# Side-chain swaps in a nanobody designed against a HicB family antitoxin

The target is a bacterial antitoxin of the HicB toxin-antitoxin family.

Target sequence: MKNSIDKYTYRIEWSEDDQCHVARCLEFPSLAAHGDTIEEALREIEYVVAESVKWMQEEGEAAPEPLGLKKFKGHLTLRIPPEKHRDLAIRCAEEGISLNRFILSRLAT

Starting nanobody, numbered sequentially like the target: QLQLVESGGGLVQAGGSMRLSCAASRNISSDLVGWHRQAPGKQRELVAKILQGMIGYADSVKGRFTISRDNTKNTVYLQMNSLKVEDTAVYYCAADSGYEGGDYWGQGTQVTVSS

Predicted structure:
């Protein structure tokens, strides 16, 4: 069975220390691969991920769901230090907006 | 082309230990590397495999054999303890990767366990 590894999220970065491209897969944070070109690094991380998924299936383990396929409803919960919570509440009161709107106005686009 | 050279085989008494080495001509940290063995008159069988942090063994060798790797030397090892006569075989190192396609095999090293 061919797994949907091409739906996972890959990151390729140049490493000055290693003088090569380093590829990672976000759904498999412990895996890494290297290449002299971007294409080589991508091919190698895809291989490592594919073999890892195959191995997990042989052992009866479920592979991670691709992040790009997850359904997000836009709800999240933050746990912050009480003093930070107070500071945010004061800032929101000064600006006359909800905490939700304050946080949204500070998120990068 | 990837080249693999096995070493460390020989004659050993039952109950003894032996360490095999598989030296690669390039970095194999992203390869699926395995040790296989073929006893006379039998089919080649997987003994142990390693892919980064994942390690697997055949049931017949669990607890007695340990696969490991040294990425700075491009070498994969097979430590064999509590050897039995039935472990007698030619041991092969094999590697597979996404870049070069297909399996690459060494020439094999003979392990003979005497009673």
């Amino acid at each position: 069975m061919k797994n949907s590894i091409d739906k996972y999220t890959y990151r390729i970065e140049w490493s000055e220390d290693d003088q090569c491209h380093v590829a990672r897969c976000l759904e498999f944070p412990s895996l890494a691969a290297h290449g002299d070109t971007i294409e080589e690094a991508l091919r190698e991380i895809e291989y490592v991920v594919a073999e890892s998924v195959k191995w997990m299936q042989e052992e009866g383990e479920a592979a991670p769901e691709p992040l790009g396929l997850k359904k997000f409803k836009g709800h999240l919960t933050l746990r912050i230090p009480p003093e930070k919570h107070r500071d945010l509440a004061i800032r929101c009161a000064e600006e006359g907006i909800s905490l939700n709107r304050f946080i949204l106005s500070r998120l990068a686009t | 082309q990837l080249q693999l050279v096995e070493s460390g085989g020989g004659l050993v008494q039952a109950g003894g230990s032996m360490r095999l080495s598989c030296a690669a001509s390039r970095n194999i940290s992203s390869d699926l590397v395995g040790w296989h063995r073929q006893a006379p008159g039998k089919q080649r069988e997987l003994v142990a495999k390693i892919l980064q942090g994942m390690i697997g063994y055949a049931d017949s060798v669990k607890g007695r054999f340990t696969i490991s790797r040294d990425n700075t030397k491009n070498t994969v090892y097979l430590q064999m303890n509590s050897l039995k006569v039935e472990d007698t075989a030619v041991y092969y190192c094999a590697a597979d990767s996404g870049y070069e396609g297909g399996d690459y095999w060494g020439q094999g090293t003979q392990v003979t366990v005497s009673s």

Every structure and every effect on binding described here comes from computation, and none has been measured.

1. The swap D96S, in CDR3 of the starting nanobody, is computed to be favorable. The aspartate lies against target Y47 and forms a backbone hydrogen bond to it. Serine keeps that bond and adds one from its side chain, while binder L51 gains contact with target V48. A small, neutral hydroxyl seems to suit this acidic target helix better than a carboxylate does. The mutant becomes the running best.

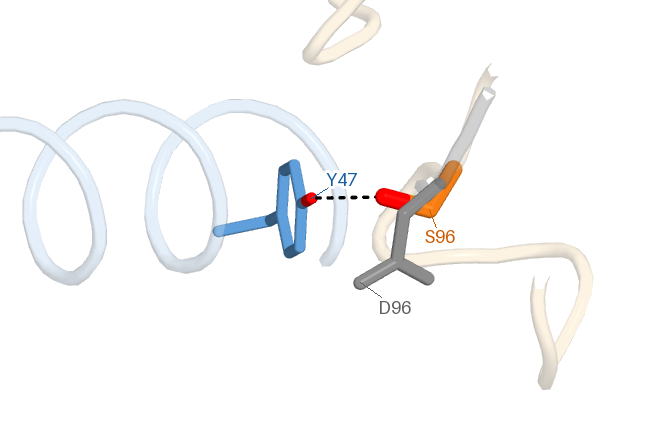
D96S beside target Y47, with the old side chain in gray, the new one in orange and the target in blue. Here and below, any dashes link polar atoms that lie close in one sampled model; a bond that most other predictions lack is treated as absent in the text.

2. With S96P, predicted affinity is far lower than for the running best. Proline only grazes target Y47, and the serine's hydrogen bonds are gone, as might be expected of a residue with neither a hydroxyl nor a backbone NH. Binder L32 also loses contact with Y47, and binder Y99 loses its backbone hydrogen bond to target E44, suggesting a wider disturbance of the loop.

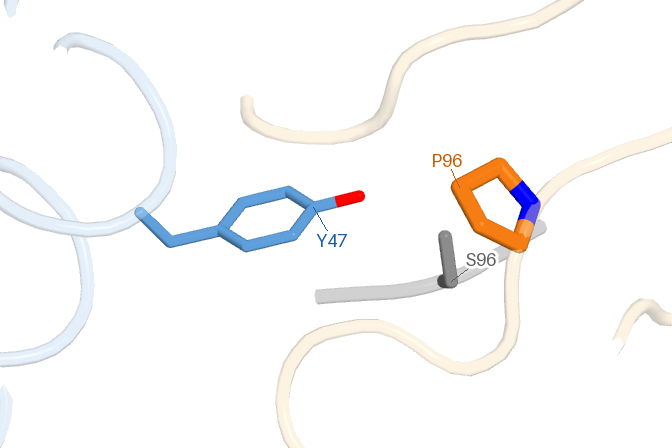
S96P beside target Y47.

3. The CDR3 mutant S97W is predicted to bind much worse. The serine makes only glancing contact with target E44 and Y47, and the mutant cannot be placed reliably on the target. There may be no room for an indole ring so near the helix.

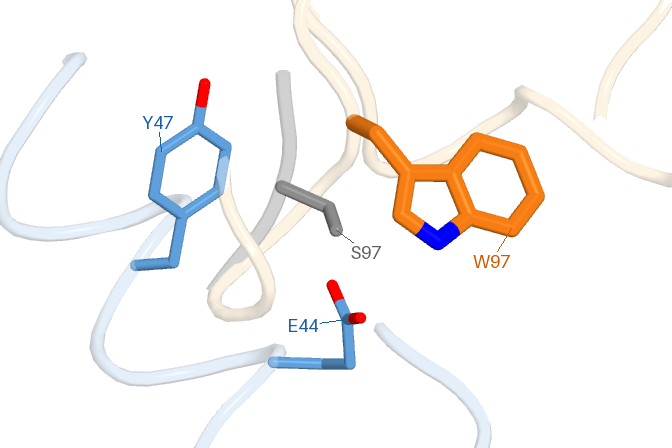
S97W with target E44 and Y47.

4. Predicted affinity decreases with S96E. Glutamate retains the backbone hydrogen bond to target Y47, but gives up the side-chain bond and brings a negative charge close to target E51. Binder L32 shifts from target Y47 to W55, and binder L51 loses target V48. Together with the first mutant, this argues against an acid at position 96, so serine stays.

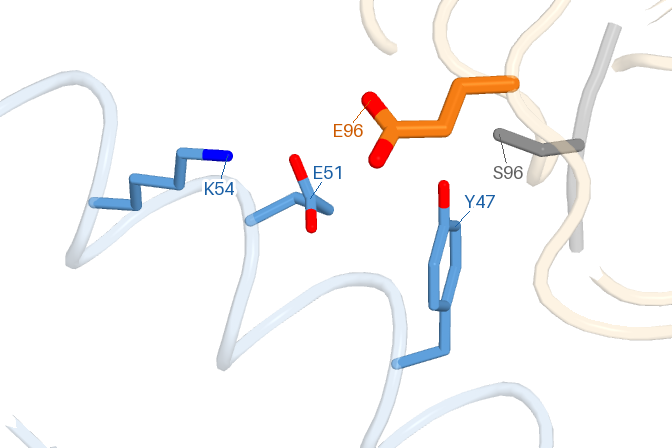
S96E with target Y47, E51 and K54.

5. The mutant Q52I+D103T is expected to be a stronger binder. In CDR2, Q52 touches target L31 and hydrogen bonds to the backbone of target A32. Isoleucine gives up that bond and rests against target L31 and V48, a plausible match of nonpolar surfaces. Position 103, in CDR3, has no lasting target contact before or after. In CDR1, binder S30 now touches and hydrogen bonds to target E44, and binder D31 comes near that same acid, while binder Y99 loses contact with target E40. Neither swap is tested alone, so the credit cannot be divided. Both pass into the running best.

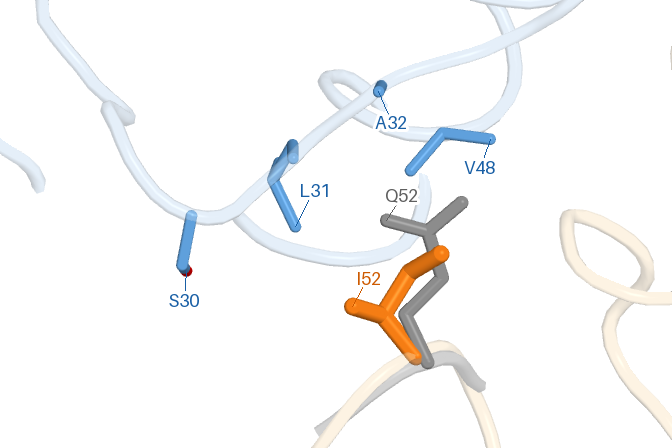
Q52I with target S30, L31, A32 and V48.

6. M54L, in CDR2, is computed to be strongly unfavorable. The methionine lies against target S52 and W55, whereas the leucine mutant yields no dependable model of the complex. Both side chains are hydrophobic, so shape is the likelier cause: a slender, flexible chain may fit beside the tryptophan where a branched one cannot.

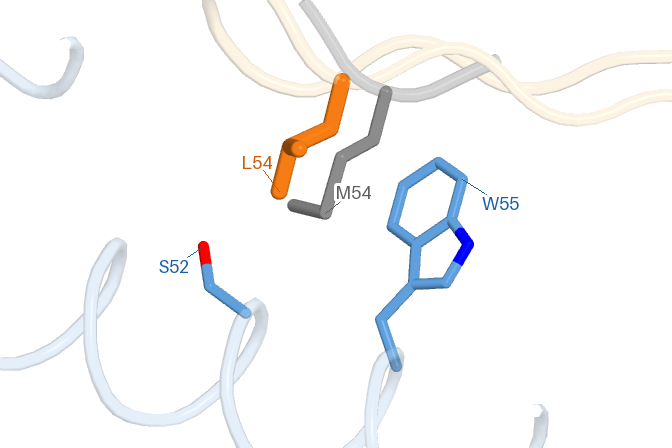
M54L with target S52 and W55.

7. For G98N, in CDR3, predicted affinity decreases sharply. The glycine backbone hydrogen bonds to target E44, and with asparagine the binding geometry becomes uncertain. That close approach may depend on having no side chain, or on glycine's backbone freedom.

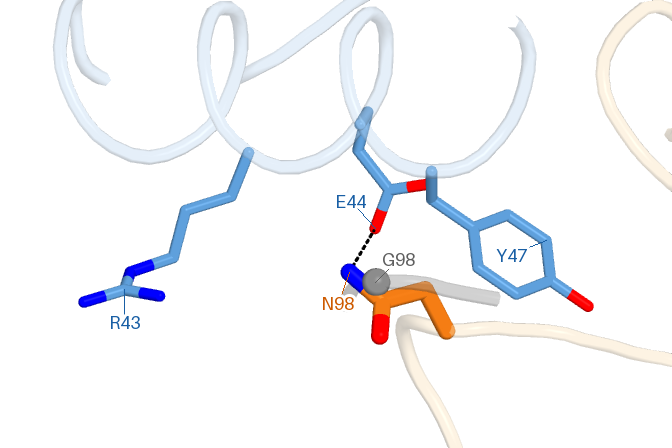
G98N with target R43, E44 and Y47.

8. The CDR2 swap I50F gives what is expected to be a much weaker binder. The isoleucine only brushes target W55, and the mutant has no trustworthy placement, so the contacts do not explain the loss. The larger ring might disturb the loop itself.

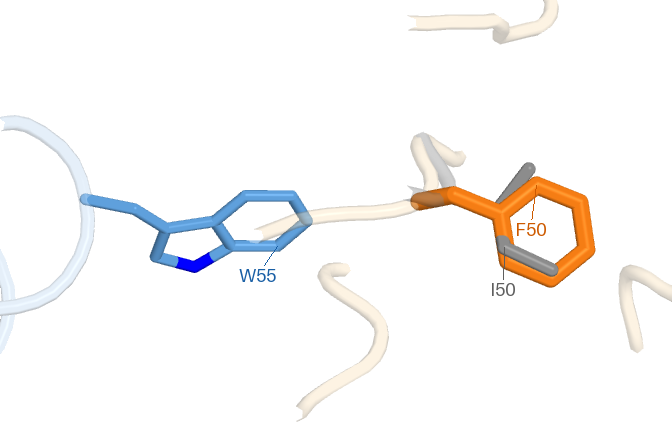
I50F near target W55, with the mutant overlaid on the pose of the running best.

9. S30Y+L51D is predicted to bind far worse. In CDR1, binder S30 touches target A33 and E44 and hydrogen bonds to the latter. In CDR2, L51 sits against target V48, E51 and W55. The mutant's contacts cannot be assigned with confidence. Tyrosine could crowd a small polar site, and aspartate would put a charge on a partly nonpolar patch beside a glutamate, but either swap or both could be responsible.

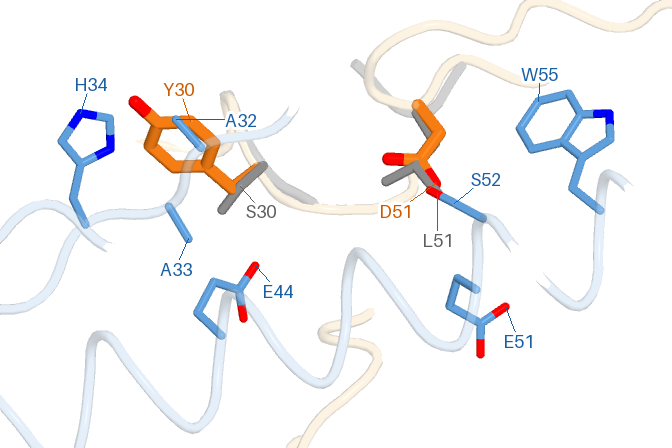
S30Y+L51D overlaid on the pose of the running best, with target A32, A33, H34, E44, E51, S52 and W55.

10. With the CDR3 swap Y99L, predicted affinity is much lower. The tyrosine contacts target H34 and E44 and hydrogen bonds to the H34 backbone. Leucine keeps the bond from its own backbone to E44, but lies only along the target helix, at E40, R43 and E44. Binder S30 and D31 also lose their contacts with E44. The long, hydroxyl-tipped ring appears to supply a link to the target strand that leucine cannot replace.

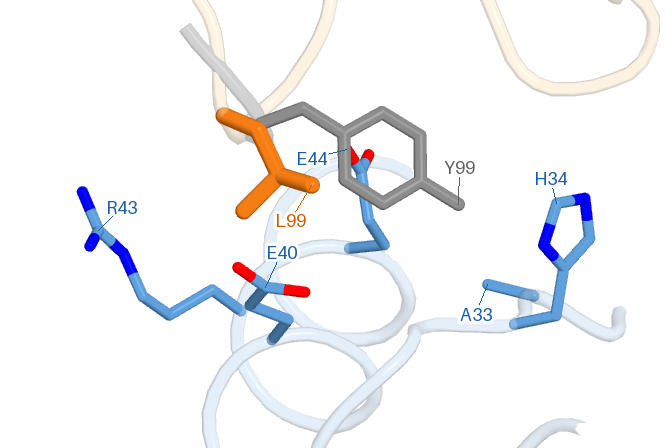
Y99L with target A33, H34, E40, R43 and E44.

11. K49Y, in CDR2, is computed to be highly unfavorable. The lysine rests on target W55 and forms a salt bridge with target E58, and no reliable complex emerges once it is replaced. Tyrosine could in principle meet the tryptophan, but it is bulkier and has no positive charge to offer the glutamate.

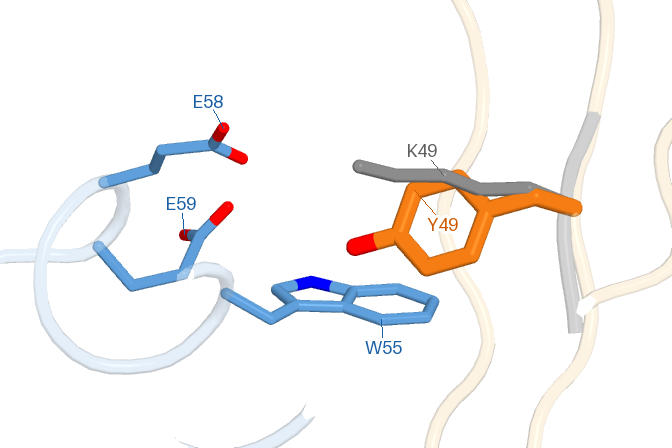
K49Y overlaid on the pose of the running best, with target W55, E58 and E59.

12. Predicted affinity increases with G101P. Neither residue at this CDR3 position makes steady contact with the target. However, the side-chain hydrogen bond from binder S96 to target Y47, seen in the first mutant but since lapsed, returns. The effect is probably indirect, with proline stiffening the loop in a useful shape. This swap joins the running best.

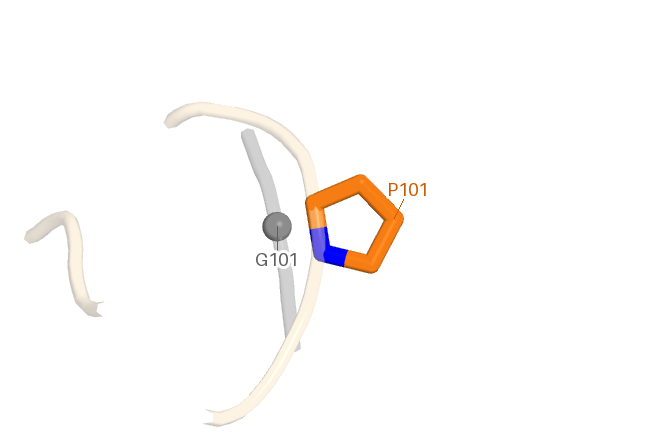
G101P, with no target residue near enough to be drawn.

13. The mutant G98I is expected to be a far weaker binder. It replaces the glycine whose backbone bonds to target E44, and its position on the target is unresolved. A polar and a nonpolar side chain have now fared alike here, which points to limited space or a need for glycine's flexibility.

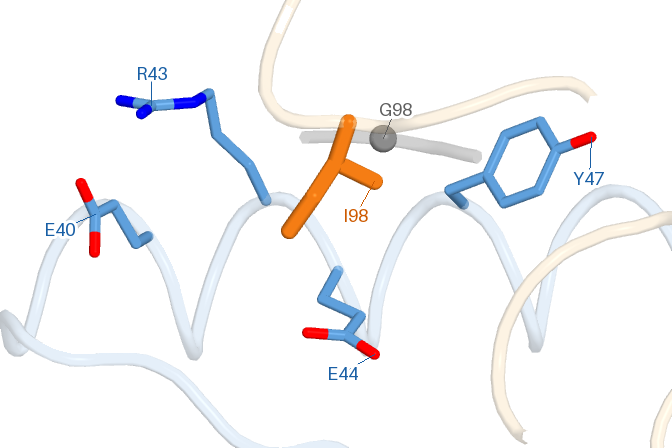
G98I with target E40, R43, E44 and Y47.

14. For S30Y+S96W, predicted affinity is far lower. Binder S30 and S96 hydrogen bond to target E44 and Y47 respectively, and with large aromatic rings in their place no convincing bound arrangement is found. Crowding is plausible at either site, though the two effects cannot be separated.

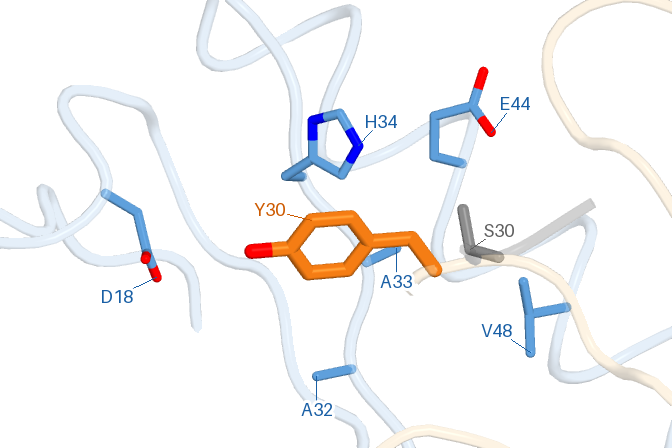
Binder S30Y with target D18, A32, A33, H34, E44 and V48.

15. D31N+Y99K is predicted to bind much worse. Asparagine removes a negative charge near target E44, while lysine removes the ring that lies on E44 and the hydroxyl that reaches the backbone of target H34. The new contacts are too uncertain to describe. Loss of the tyrosine would fit the result for Y99L, but D31N may also contribute.

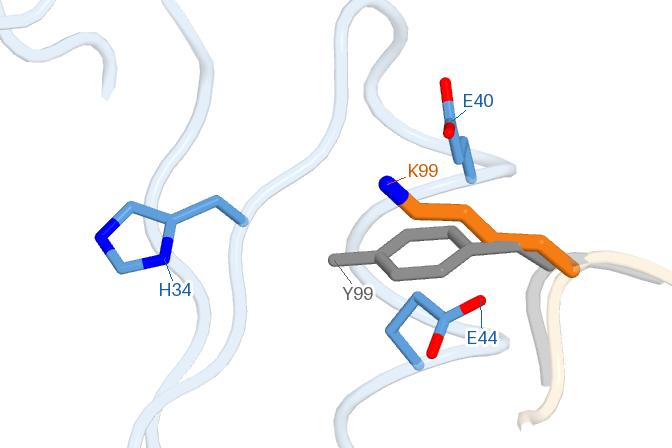
Y99K with target H34, E40 and E44.

16. With D31K, in CDR1, predicted affinity decreases greatly. Lysine turns the like-charge pairing with target E44 into a salt bridge. Binder S97 also gains a hydrogen bond to E44, and binder S30 and Y99 gain contact with target A33 and E40 respectively. Yet S30 loses its hold on E44, and binder S96 loses its backbone hydrogen bond to target Y47. The salt bridge seems to come at the price of a more valuable arrangement.

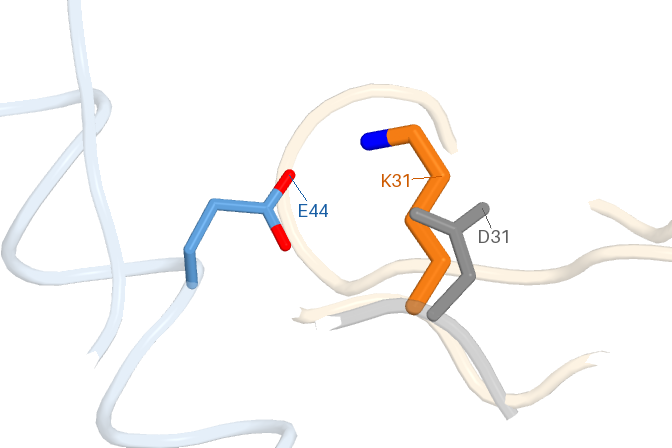
D31K beside target E44.

The best design overall is mutant 12, which carries Q52I+D96S+G101P+D103T and is predicted to bind far better than the start, with a confidently modelled interface.

Its sequence: QLQLVESGGGLVQAGGSMRLSCAASRNISSDLVGWHRQAPGKQRELVAKILIGMIGYADSVKGRFTISRDNTKNTVYLQMNSLKVEDTAVYYCAASSGYEPGTYWGQGTQVTVSS

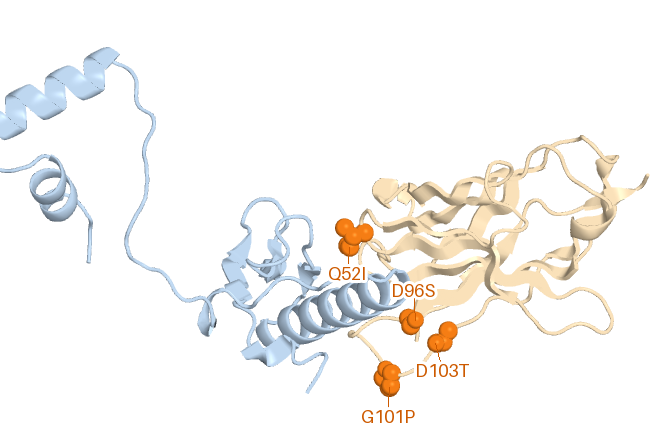
The whole final complex, with the target in pale blue, the binder in pale orange and the side chains that differ from the start as orange spheres.

The predictions favor a binder that follows the target helix from E44 to E58. Around target E44 and Y47, they favor small residues that hydrogen bond: serine at binder position 96, glycine at 98 and probably serine at 30, which is only ever swapped alongside another residue. Binder L32 adds nonpolar contact with Y47, and tyrosine at 99 links the helix to the strand at target H34. Proline at binder position 101 appears to help without touching the target.

In CDR2, the favored side chains are mostly hydrophobic: leucine at 51 against target E51 and W55, isoleucine at 52 against target L31 and V48 (tested only together with D103T), and methionine at 54 against target S52 and W55. Lysine at 49 serves both target W55 and E58.

The predictions disfavor acids or proline at binder position 96, aromatic bulk at 49, 50 or 97, added side chains at 98, and leucine at 54 or 99. They also disfavor lysine at 31, which suggests that even on this acidic surface, keeping the existing hydrogen bonds matters more than pairing every charge.